The target was the heavy-metal-associated domain-containing protein from Lysobacter.

Target sequence: MEFTIPVFRPDPDLDRIGEVLRSVDPAAVVDLHDGRLRVAGAFDLPSLVAALGAAGHEVALDQVSQLPSVCCGSCSG

Starting nanobody, numbered sequentially along the chain: QLQLVESGGGLVQAGGSMRLSCAASRNIRHMEVGWHRQAPGKQRELVAKIFYRITDYADSVKGRFTISRDNTKNTVYLQMNSLKVEDTAVYYCAALDYLDREYYWGQGTQVTVSS

The two are predicted to dock like this:
């Protein structure tokens, strides 16, 4: 799963964000691309928003975009 | 609204061990939960906090106290070993919910370490 999150300050702490995200999902990765954070990992929205907040990057649930995953037409929830 | 109820406090001899529990009234898996303490005449201080796999401890308790959580029981624990008289305090459970940006506090449990 991949997510895109807005950046509201010029220098987000990717190391700290990555550290906190990996406490939720050890395989998580984050980078800064085209002025936005890209996060890949096994997150639901509440866990992702909570982890970002714990790393000092406060966002609202509705500010996080989840990119369409690779699914075979439809995924059963 | 979240309710936090501390338990497990009481009287213990120096060098002994004690385990505090903080039971939450609803799911706390996405919250940062911690223990704070306040000794008579002192300011309240953070003792330990946990968020998923990240833990943090005050220097004065590092190596003696261990924070843990059981999300299936909505409960956070503080295992306190090698207790000292200076650990005597009221211990409070606190939770920070990053989704609603609210702080929640329990009512506290007394821990008394006798020499």
């Amino acid at each position: 799963m991949e997510f895109t999150i807005p950046v509201f300050r010029p220098d987000p702490d990717l190391d700290r964000i990555g550290e906190v995200l990996r406490s939720v999902d050890p395989a998580a990765v984050v980078d800064l691309h085209d002025g936005r954070l890209r996060v890949a990992g096994a997150f639901d929205l509440p866990s992702l928003v909570a982890a970002l907040g714990a790393a000092g990057h406060e966002v609202a649930l509705d500010q996080v975009s989840q990119l369409p995953s690779v699914c075979c037409g439809s995924c059963s929830g | 609204q979240l309710q936090l109820v501390e338990s497990g406090g009481g009287l213990v001899q120096a060098g002994g061990s004690m385990r505090l529990s903080c039971a939450a009234s609803r799911n706390i898996r996405h919250m940062e939960v911690g223990w704070h303490r306040q000794a008579p005449g002192k300011q309240r201080e953070l003792v330990a906090k946990i968020f998923y796999r990240i833990t943090d401890y005050a220097d004065s308790v590092k190596g003696r106290f261990t924070i843990s959580r059981d999300n299936t029981k909505n409960t956070v624990y503080l295992q306190m070993n090698s207790l000292k008289v200076e650990d005597t305090a009221v211990y409070y459970c606190a939770a920070l919910d990053y989704l609603d940006r609210e702080y929640y506090w329990g009512q506290g449990t007394q821990v008394t370490v006798s020499s």

All structures and binding effects described here were computed rather than measured, so they could be mistaken.

## Mutant 1: F51W

F51W was predicted to be very damaging. In the starting nanobody, Phe51 of CDR2 sat against a hydrophobic patch formed by the target's helical residues Val20, Ala50, Ala51 and Ala54. With tryptophan, the nanobody could not be placed reliably on the target. Small side chains on helices have little freedom to move aside, so the larger ring probably did not fit.

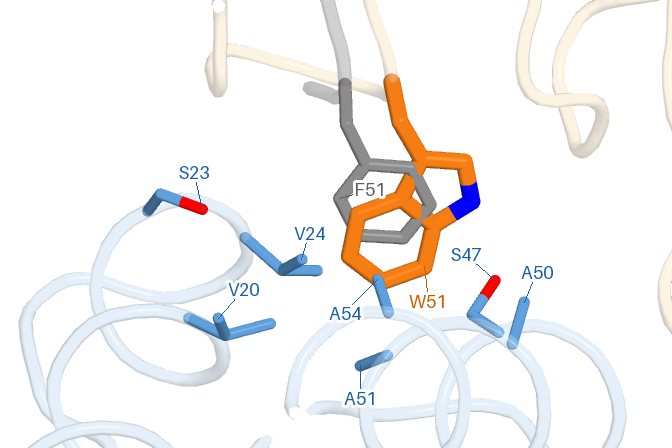
F51W beside target Val20, Ala50, Ala51 and Ala54, with the old side chain in gray, the new one in orange and target residues in blue. These views use one predicted model apiece and draw its polar contacts as dashes; the discussion ignores those that don't recur across predictions.

## Mutant 2: F51L+Y52K+L99M

F51L+Y52K+L99M ranked far worse than the parent sequence. Besides Phe51, it replaced the binder's Tyr52, which lay against target Ser23 and Val24, and CDR3 Leu99, which covered target Pro46, Val49 and Leu61. No dependable binding mode emerged. Losing two neighboring aromatic rings was a plausible cause, although the three effects could not be separated.

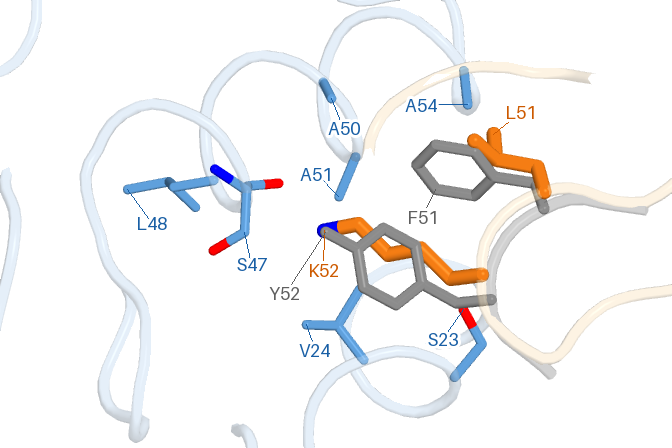
F51L and Y52K laid onto the parent's pose, near target Ser23, Val24, Ala50, Ala51 and Ala54.

## Mutant 3: Y52W+R53Y+I54L

The CDR2 combination Y52W+R53Y+I54L was expected to reduce affinity. All three original side chains touched target Ser23. The binder's Arg53 also hydrogen-bonded to the backbone of target Ser23 and Val24 and leaned on Pro26, while its Ile54 reached target Val20. The mutant's placement was too uncertain to show which contacts survived, though two bulky new rings may have crowded the loop.

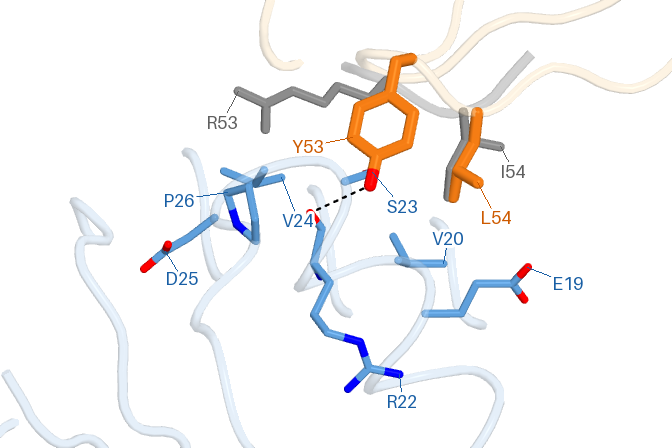
R53Y and I54L alongside target Val20, Ser23, Val24 and Pro26.

## Mutant 4: H30N+R53A+I54V

H30N+R53A+I54V was predicted to strengthen binding and became the parent sequence. In CDR1, His30 had only grazed target Pro46 and Ala50, whereas Asn30 rested on target Ser47. In CDR2, Ala53 gave up the arginine's backbone hydrogen bonds, and Val54 kept target Val20 but let go of Ser23.

Contacts also appeared elsewhere: binder Phe51 reached target Val24, binder Asp56 formed a salt bridge with target Arg16, and binder Tyr98 met target Glu58. The smaller side chains may have let the nanobody settle differently, repaying the lost hydrogen bonds, but no single mutation could take the credit.

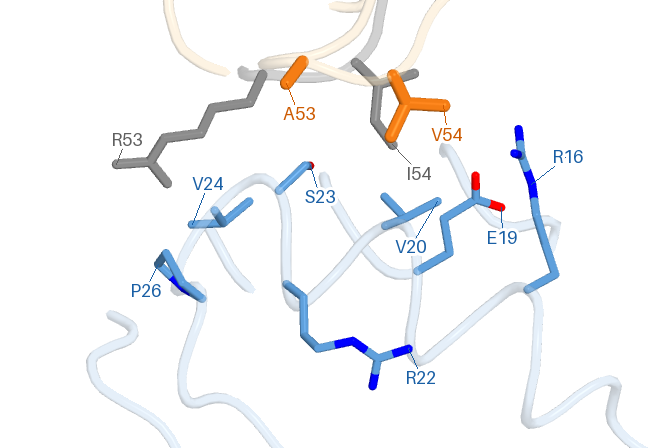
R53A and I54V with target Arg16, Glu19, Val20, Ser23 and Val24.

## Mutant 5: L99V

Shortening a CDR3 side chain with L99V was predicted to be helpful, and the mutation was carried forward. Valine touched the same target residues as leucine, namely Pro46, Val49 and Leu61, so the contacts alone did not explain the gain. A compact, beta-branched residue may have suited this nonpolar patch while having less flexibility to lose on binding.

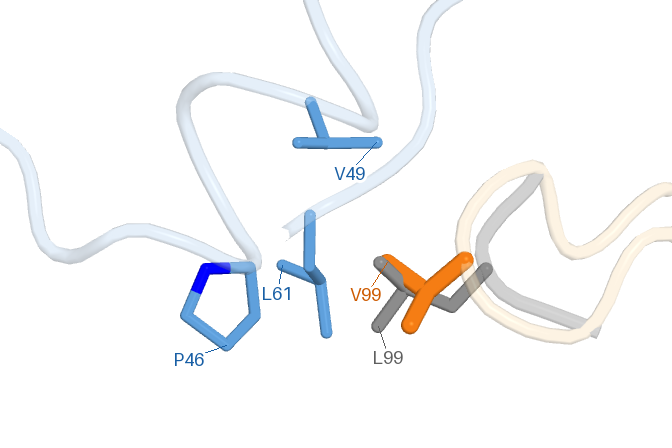
L99V facing target Pro46, Val49 and Leu61.

## Mutant 6: F51E

F51E was expected to reduce affinity sharply. The parent's phenyl ring lay among target Val20, Val24, Ala50, Ala51 and Ala54, and with glutamate there was no convincing model of the complex. Burying a carboxylate means stripping away its water, and none of those side chains could have offered a hydrogen bond or positive charge in return, which likely contributed.

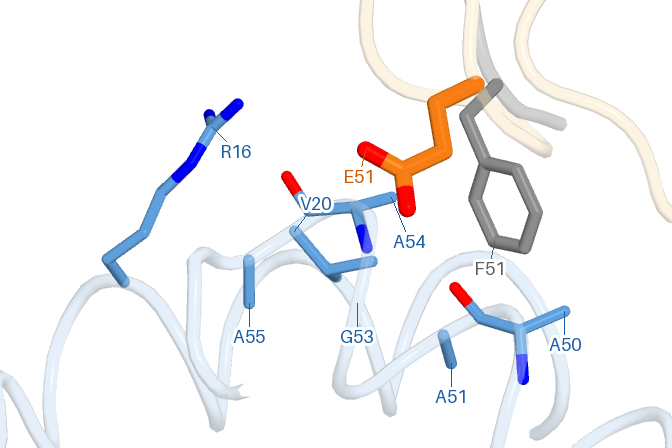
F51E superimposed on the parent's pose, near target Val20, Ala50, Ala51 and Ala54.

## Mutant 7: Y52M

With Y52M, the design ranked far worse. Methionine still touched target Ser23 and Val24, as tyrosine had, but the binder's adjacent Phe51 lost its contact with target Val24. The flat, rigid tyrosine may have helped position its neighbor in a way that a flexible chain could not. Keeping the same contact partners did not guarantee an equally good fit.

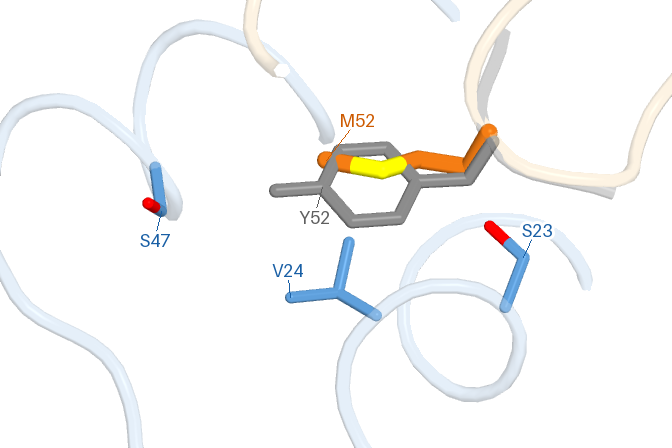
Y52M next to target Ser23, Val24 and Ser47.

## Mutant 8: Y52S

Y52S was predicted to weaken binding, though less severely than methionine. The binder's new serine hydrogen-bonded to both the side chain and backbone of target Ser23, but no longer covered target Val24. Those polar contacts may have partly made up for the missing ring. Tyr52 stayed in the parent sequence.

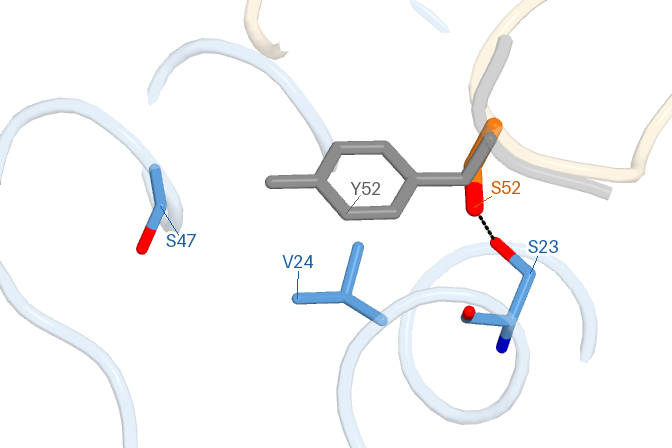
Y52S with target Ser23, Val24 and Ser47.

## Mutant 9: L96R

L96R, in CDR3, was expected to enhance affinity and joined the parent sequence. Leucine had made no lasting contact with the target, while arginine formed a salt bridge with Glu58 in a target loop. Its length and positive charge probably turned an unused position into an extra point of attachment, with no existing target contact to sacrifice.

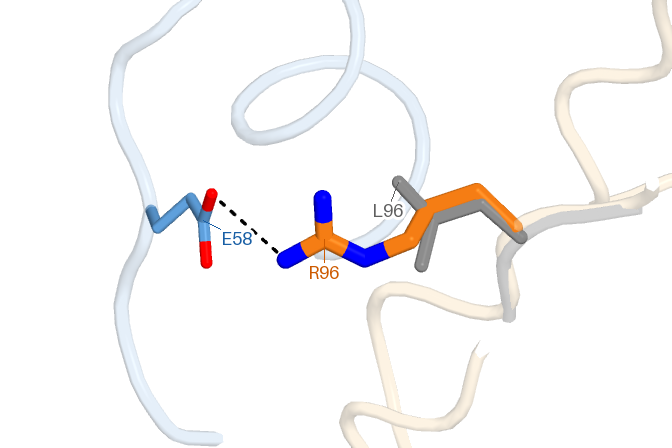
L96R and target Glu58.

## Mutant 10: R29K+F51E+R101W

R29K+F51E+R101W was predicted to be very harmful, and its binding geometry was unresolved. The binder's Arg29, in CDR1, had paired with target Asp44 in the starting design but had no stable partner by this stage. Its Arg101, in CDR3, only brushed target Val59 and Ala60. Because F51E alone had caused a large predicted loss, it was enough to account for this one, and little could be learned about the other two mutations.

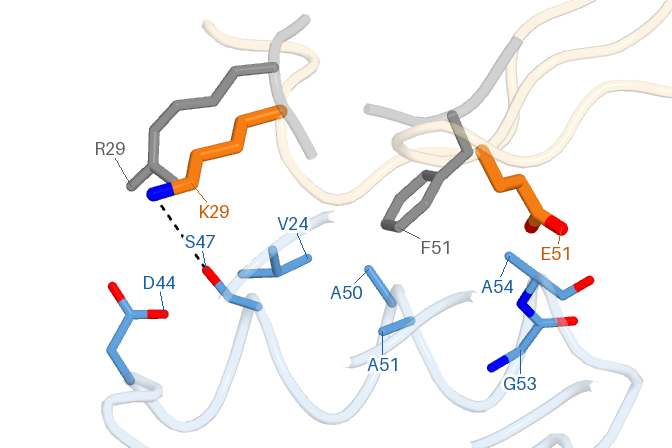
F51E and R29K near target Val24, Asp44, Ala50, Ala51 and Ala54.

## Mutant 11: F51L

On its own, F51L ranked far below the parent sequence. Leucine held on to target Ala50 and Ala54 but lost Val20, Val24 and Ala51. The binder's Tyr52 picked up target Ala51 and its Tyr98 picked up target Ala50, without rescuing the design. Hydrophobicity alone was apparently insufficient, since leucine could not span the patch as the phenyl ring did.

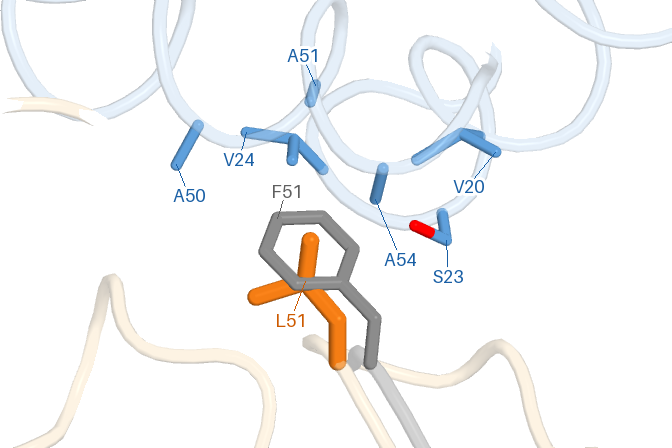
F51L among target Val20, Val24, Ala50, Ala51 and Ala54.

## Mutant 12: F51V

F51V was predicted to weaken binding greatly. Valine reached only target Ala54, although binder Tyr52 again gained target Ala51. Together with the tryptophan, glutamate and leucine results, this suggested a site selective for both shape and chemistry, where phenylalanine was broad enough to cover the surface without overfilling it.

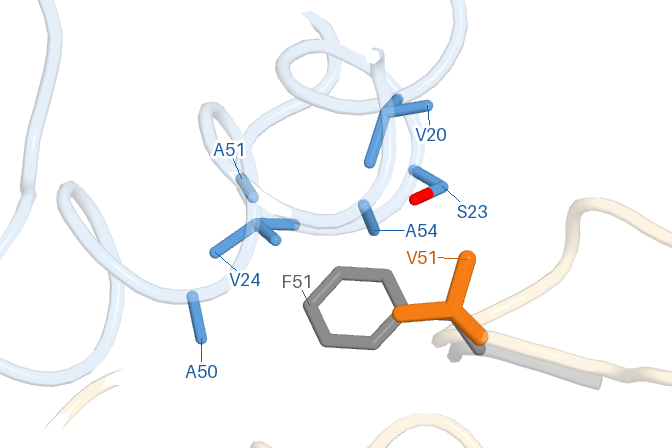
F51V opposite target Val20, Val24, Ala50, Ala51 and Ala54.

## Mutant 13: V99W

A large drop in affinity was expected from V99W. The binder's Val99 had nestled against target Pro46, Val49 and Leu61, whereas the tryptophan mutant found no well-defined position. With valine ranking above leucine and tryptophan far below valine, limited room was the simplest interpretation.

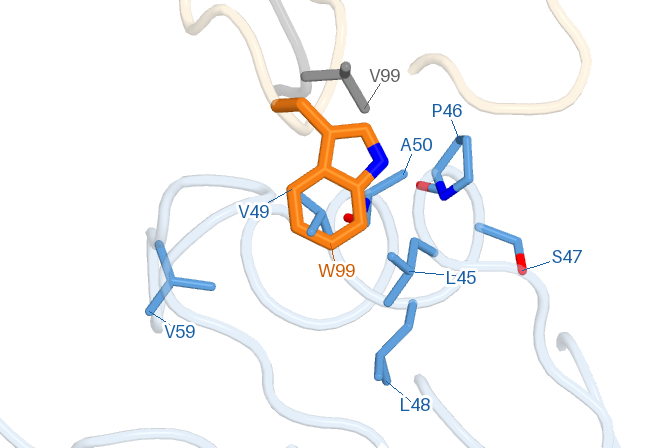
V99W overlaid on the parent's pose, near target Pro46, Val49, Ala50 and Val59.

## Mutant 14: N30L+E32W+Y98I

N30L+E32W+Y98I was predicted to be highly damaging. In the parent's CDR1, Asn30 contacted target Ser47 and Glu32 just reached target Ala54. In CDR3, Tyr98 lay across target Gly53, Ala54 and Glu58. The mutant gave no trustworthy contacts to compare. Glycine leaves a helix surface open to a flat ring, which isoleucine would probably cover poorly, but the changes in CDR1 could also have been responsible.

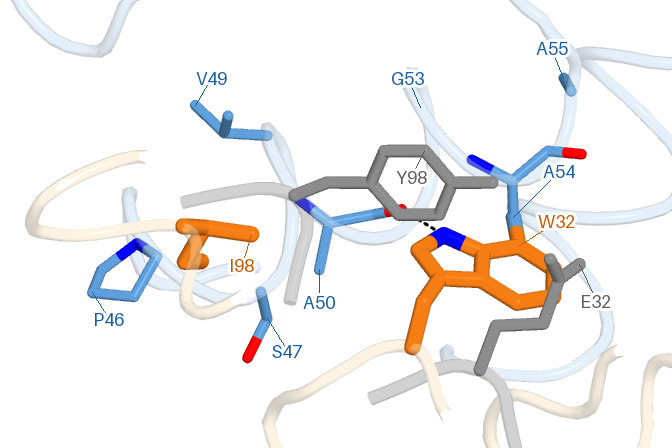
Y98I and E32W with target Ala50, Gly53 and Ala54.

## Mutant 15: N30T+Y52N

The pair N30T+Y52N ranked much worse. The binder's Thr30 only skimmed target Pro46, Ser47 and Ala50, and its Asn52 hardly reached target Ser23 and Val24. A new hydrogen bond from binder Tyr98 to the backbone of target Gly53 did not compensate. Earlier single mutants made the loss of Tyr52 a likely cause, but packing had loosened at both positions.

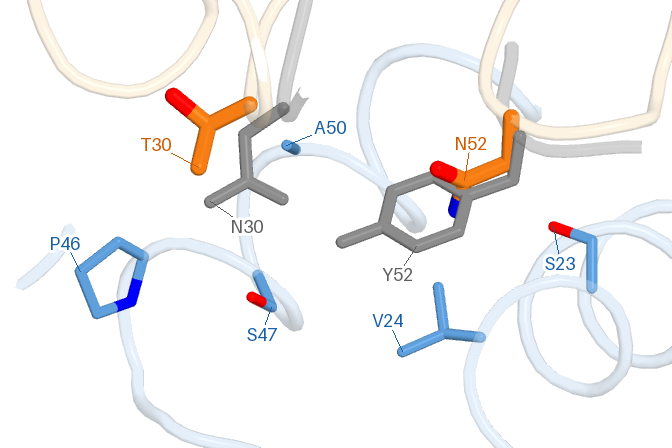
Y52N and N30T beside target Ser23, Val24, Pro46, Ser47 and Ala50.

## Mutant 16: D100L+Y103T

D100L+Y103T was predicted to be advantageous, and both mutations were kept. Neither CDR3 position made consistent contact with the target before or after. The visible gain lay elsewhere, as binder Glu32 settled against target Ala54. A change in loop shape or the removal of a negative charge might have helped indirectly, but the contacts established neither the mechanism nor which mutation mattered.

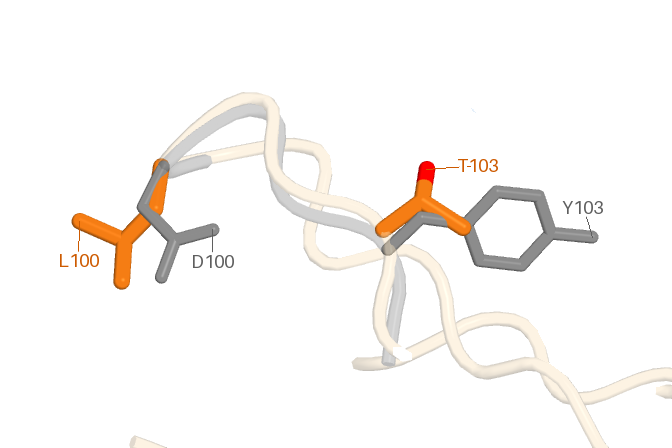
D100L and Y103T, with no target residue close enough to draw.

## Mutant 17: V54I

Restoring the original isoleucine with V54I was predicted to be harmless, with no clear benefit, so the parent sequence retained valine. The binder's Val54 by then touched target Glu19 and Val20. Isoleucine added target Ser23, and the close approach of two positive residues, binder Lys49 and target Arg16, disappeared. Both changes looked favorable, yet the ranking hardly moved, suggesting that either beta-branched residue served here.

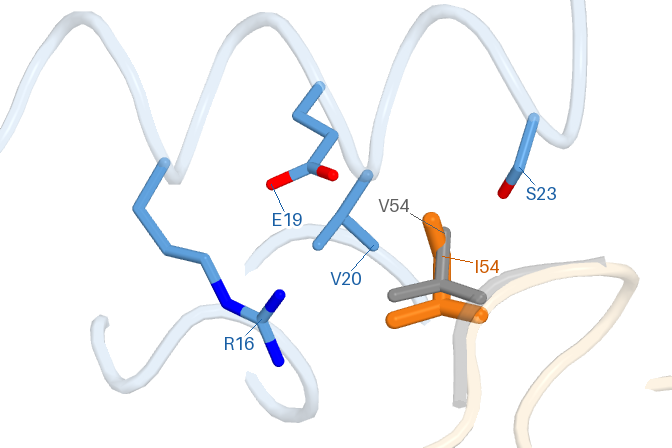
V54I near target Arg16, Glu19, Val20 and Ser23.

## Mutant 18: L100Y+E102R

L100Y+E102R ranked about level with the parent sequence and was not adopted. Neither the old nor the new CDR3 side chains engaged the target steadily. That probably explained why an added ring and a charge reversal together made so little difference.

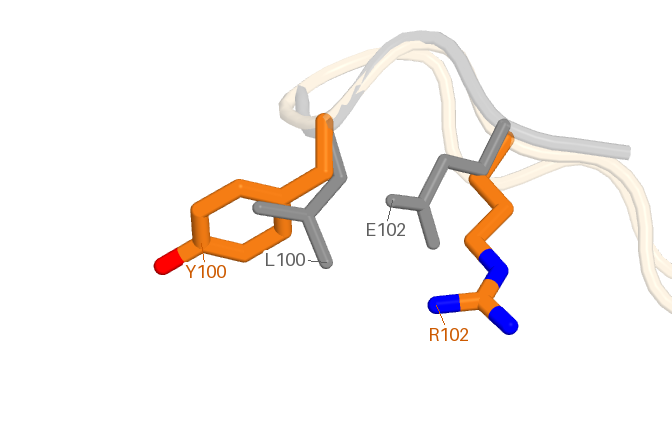
L100Y and E102R, with no target residue within drawing range.

## Mutant 19: T55I

T55I was predicted to be tolerated, leaving the ranking essentially unchanged, and threonine was retained. Although it sat in CDR2 between the binder's interface residues Val54 and Asp56, position 55 had no persistent target contact with either side chain. The extra hydrophobic surface presumably had nothing on the target to lie against.

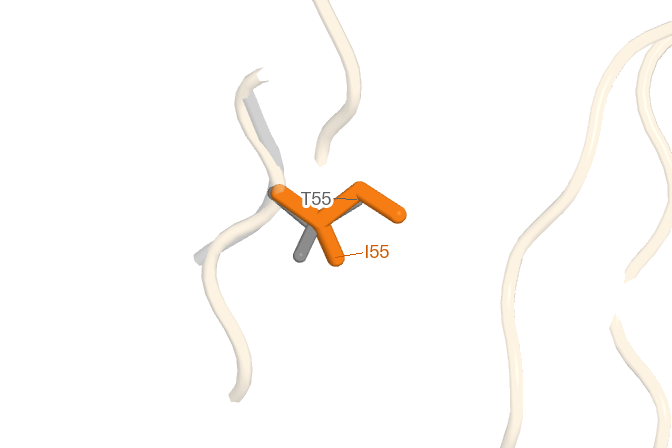
T55I, with no target residue near enough to show.

## The resulting design and its lessons

The best design was mutant 16, which carried H30N+R53A+I54V+L96R+L99V+D100L+Y103T. It ranked far better than the starting nanobody, and its interface was predicted with confidence.

Final sequence: QLQLVESGGGLVQAGGSMRLSCAASRNIRNMEVGWHRQAPGKQRELVAKIFYAVTDYADSVKGRFTISRDNTKNTVYLQMNSLKVEDTAVYYCAARDYVLRETYWGQGTQVTVSS

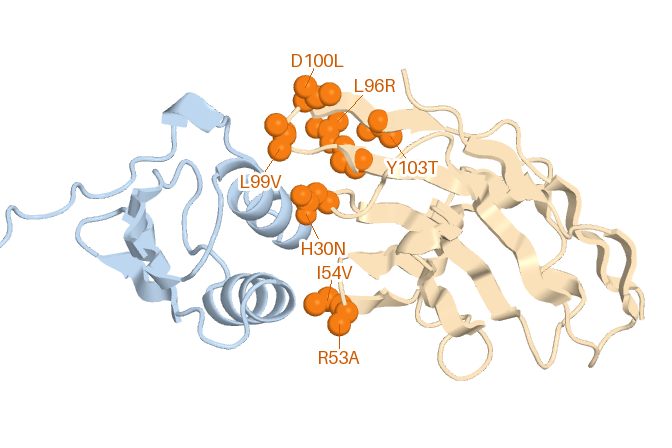
The whole final complex, with the target in pale blue, the binder in pale orange and side chains that differ from the start as orange spheres.

The predictions favored a closely fitted hydrophobic center. Binder position 51 called for phenylalanine, spanning target Val20, Val24, Ala50, Ala51 and Ala54, and position 52 for tyrosine against target Ser23 and Val24. Valine did best at binder position 99, facing target Pro46, Val49 and Leu61, while valine or isoleucine suited position 54 beside target Glu19 and Val20. Binder Tyr98 covered target Gly53, Ala54 and Glu58 and hydrogen-bonded to the Gly53 backbone, though it was never mutated alone.

Around that center, the favored designs paired opposite charges: binder Arg96 with target Glu58, which a single mutation supported, and binder Asp56 with target Arg16, which was not tested directly. The predictions argued against resizing or charging binder position 51, trading the Tyr52 ring for a flexible or small polar side chain, and putting a bulky ring at position 99.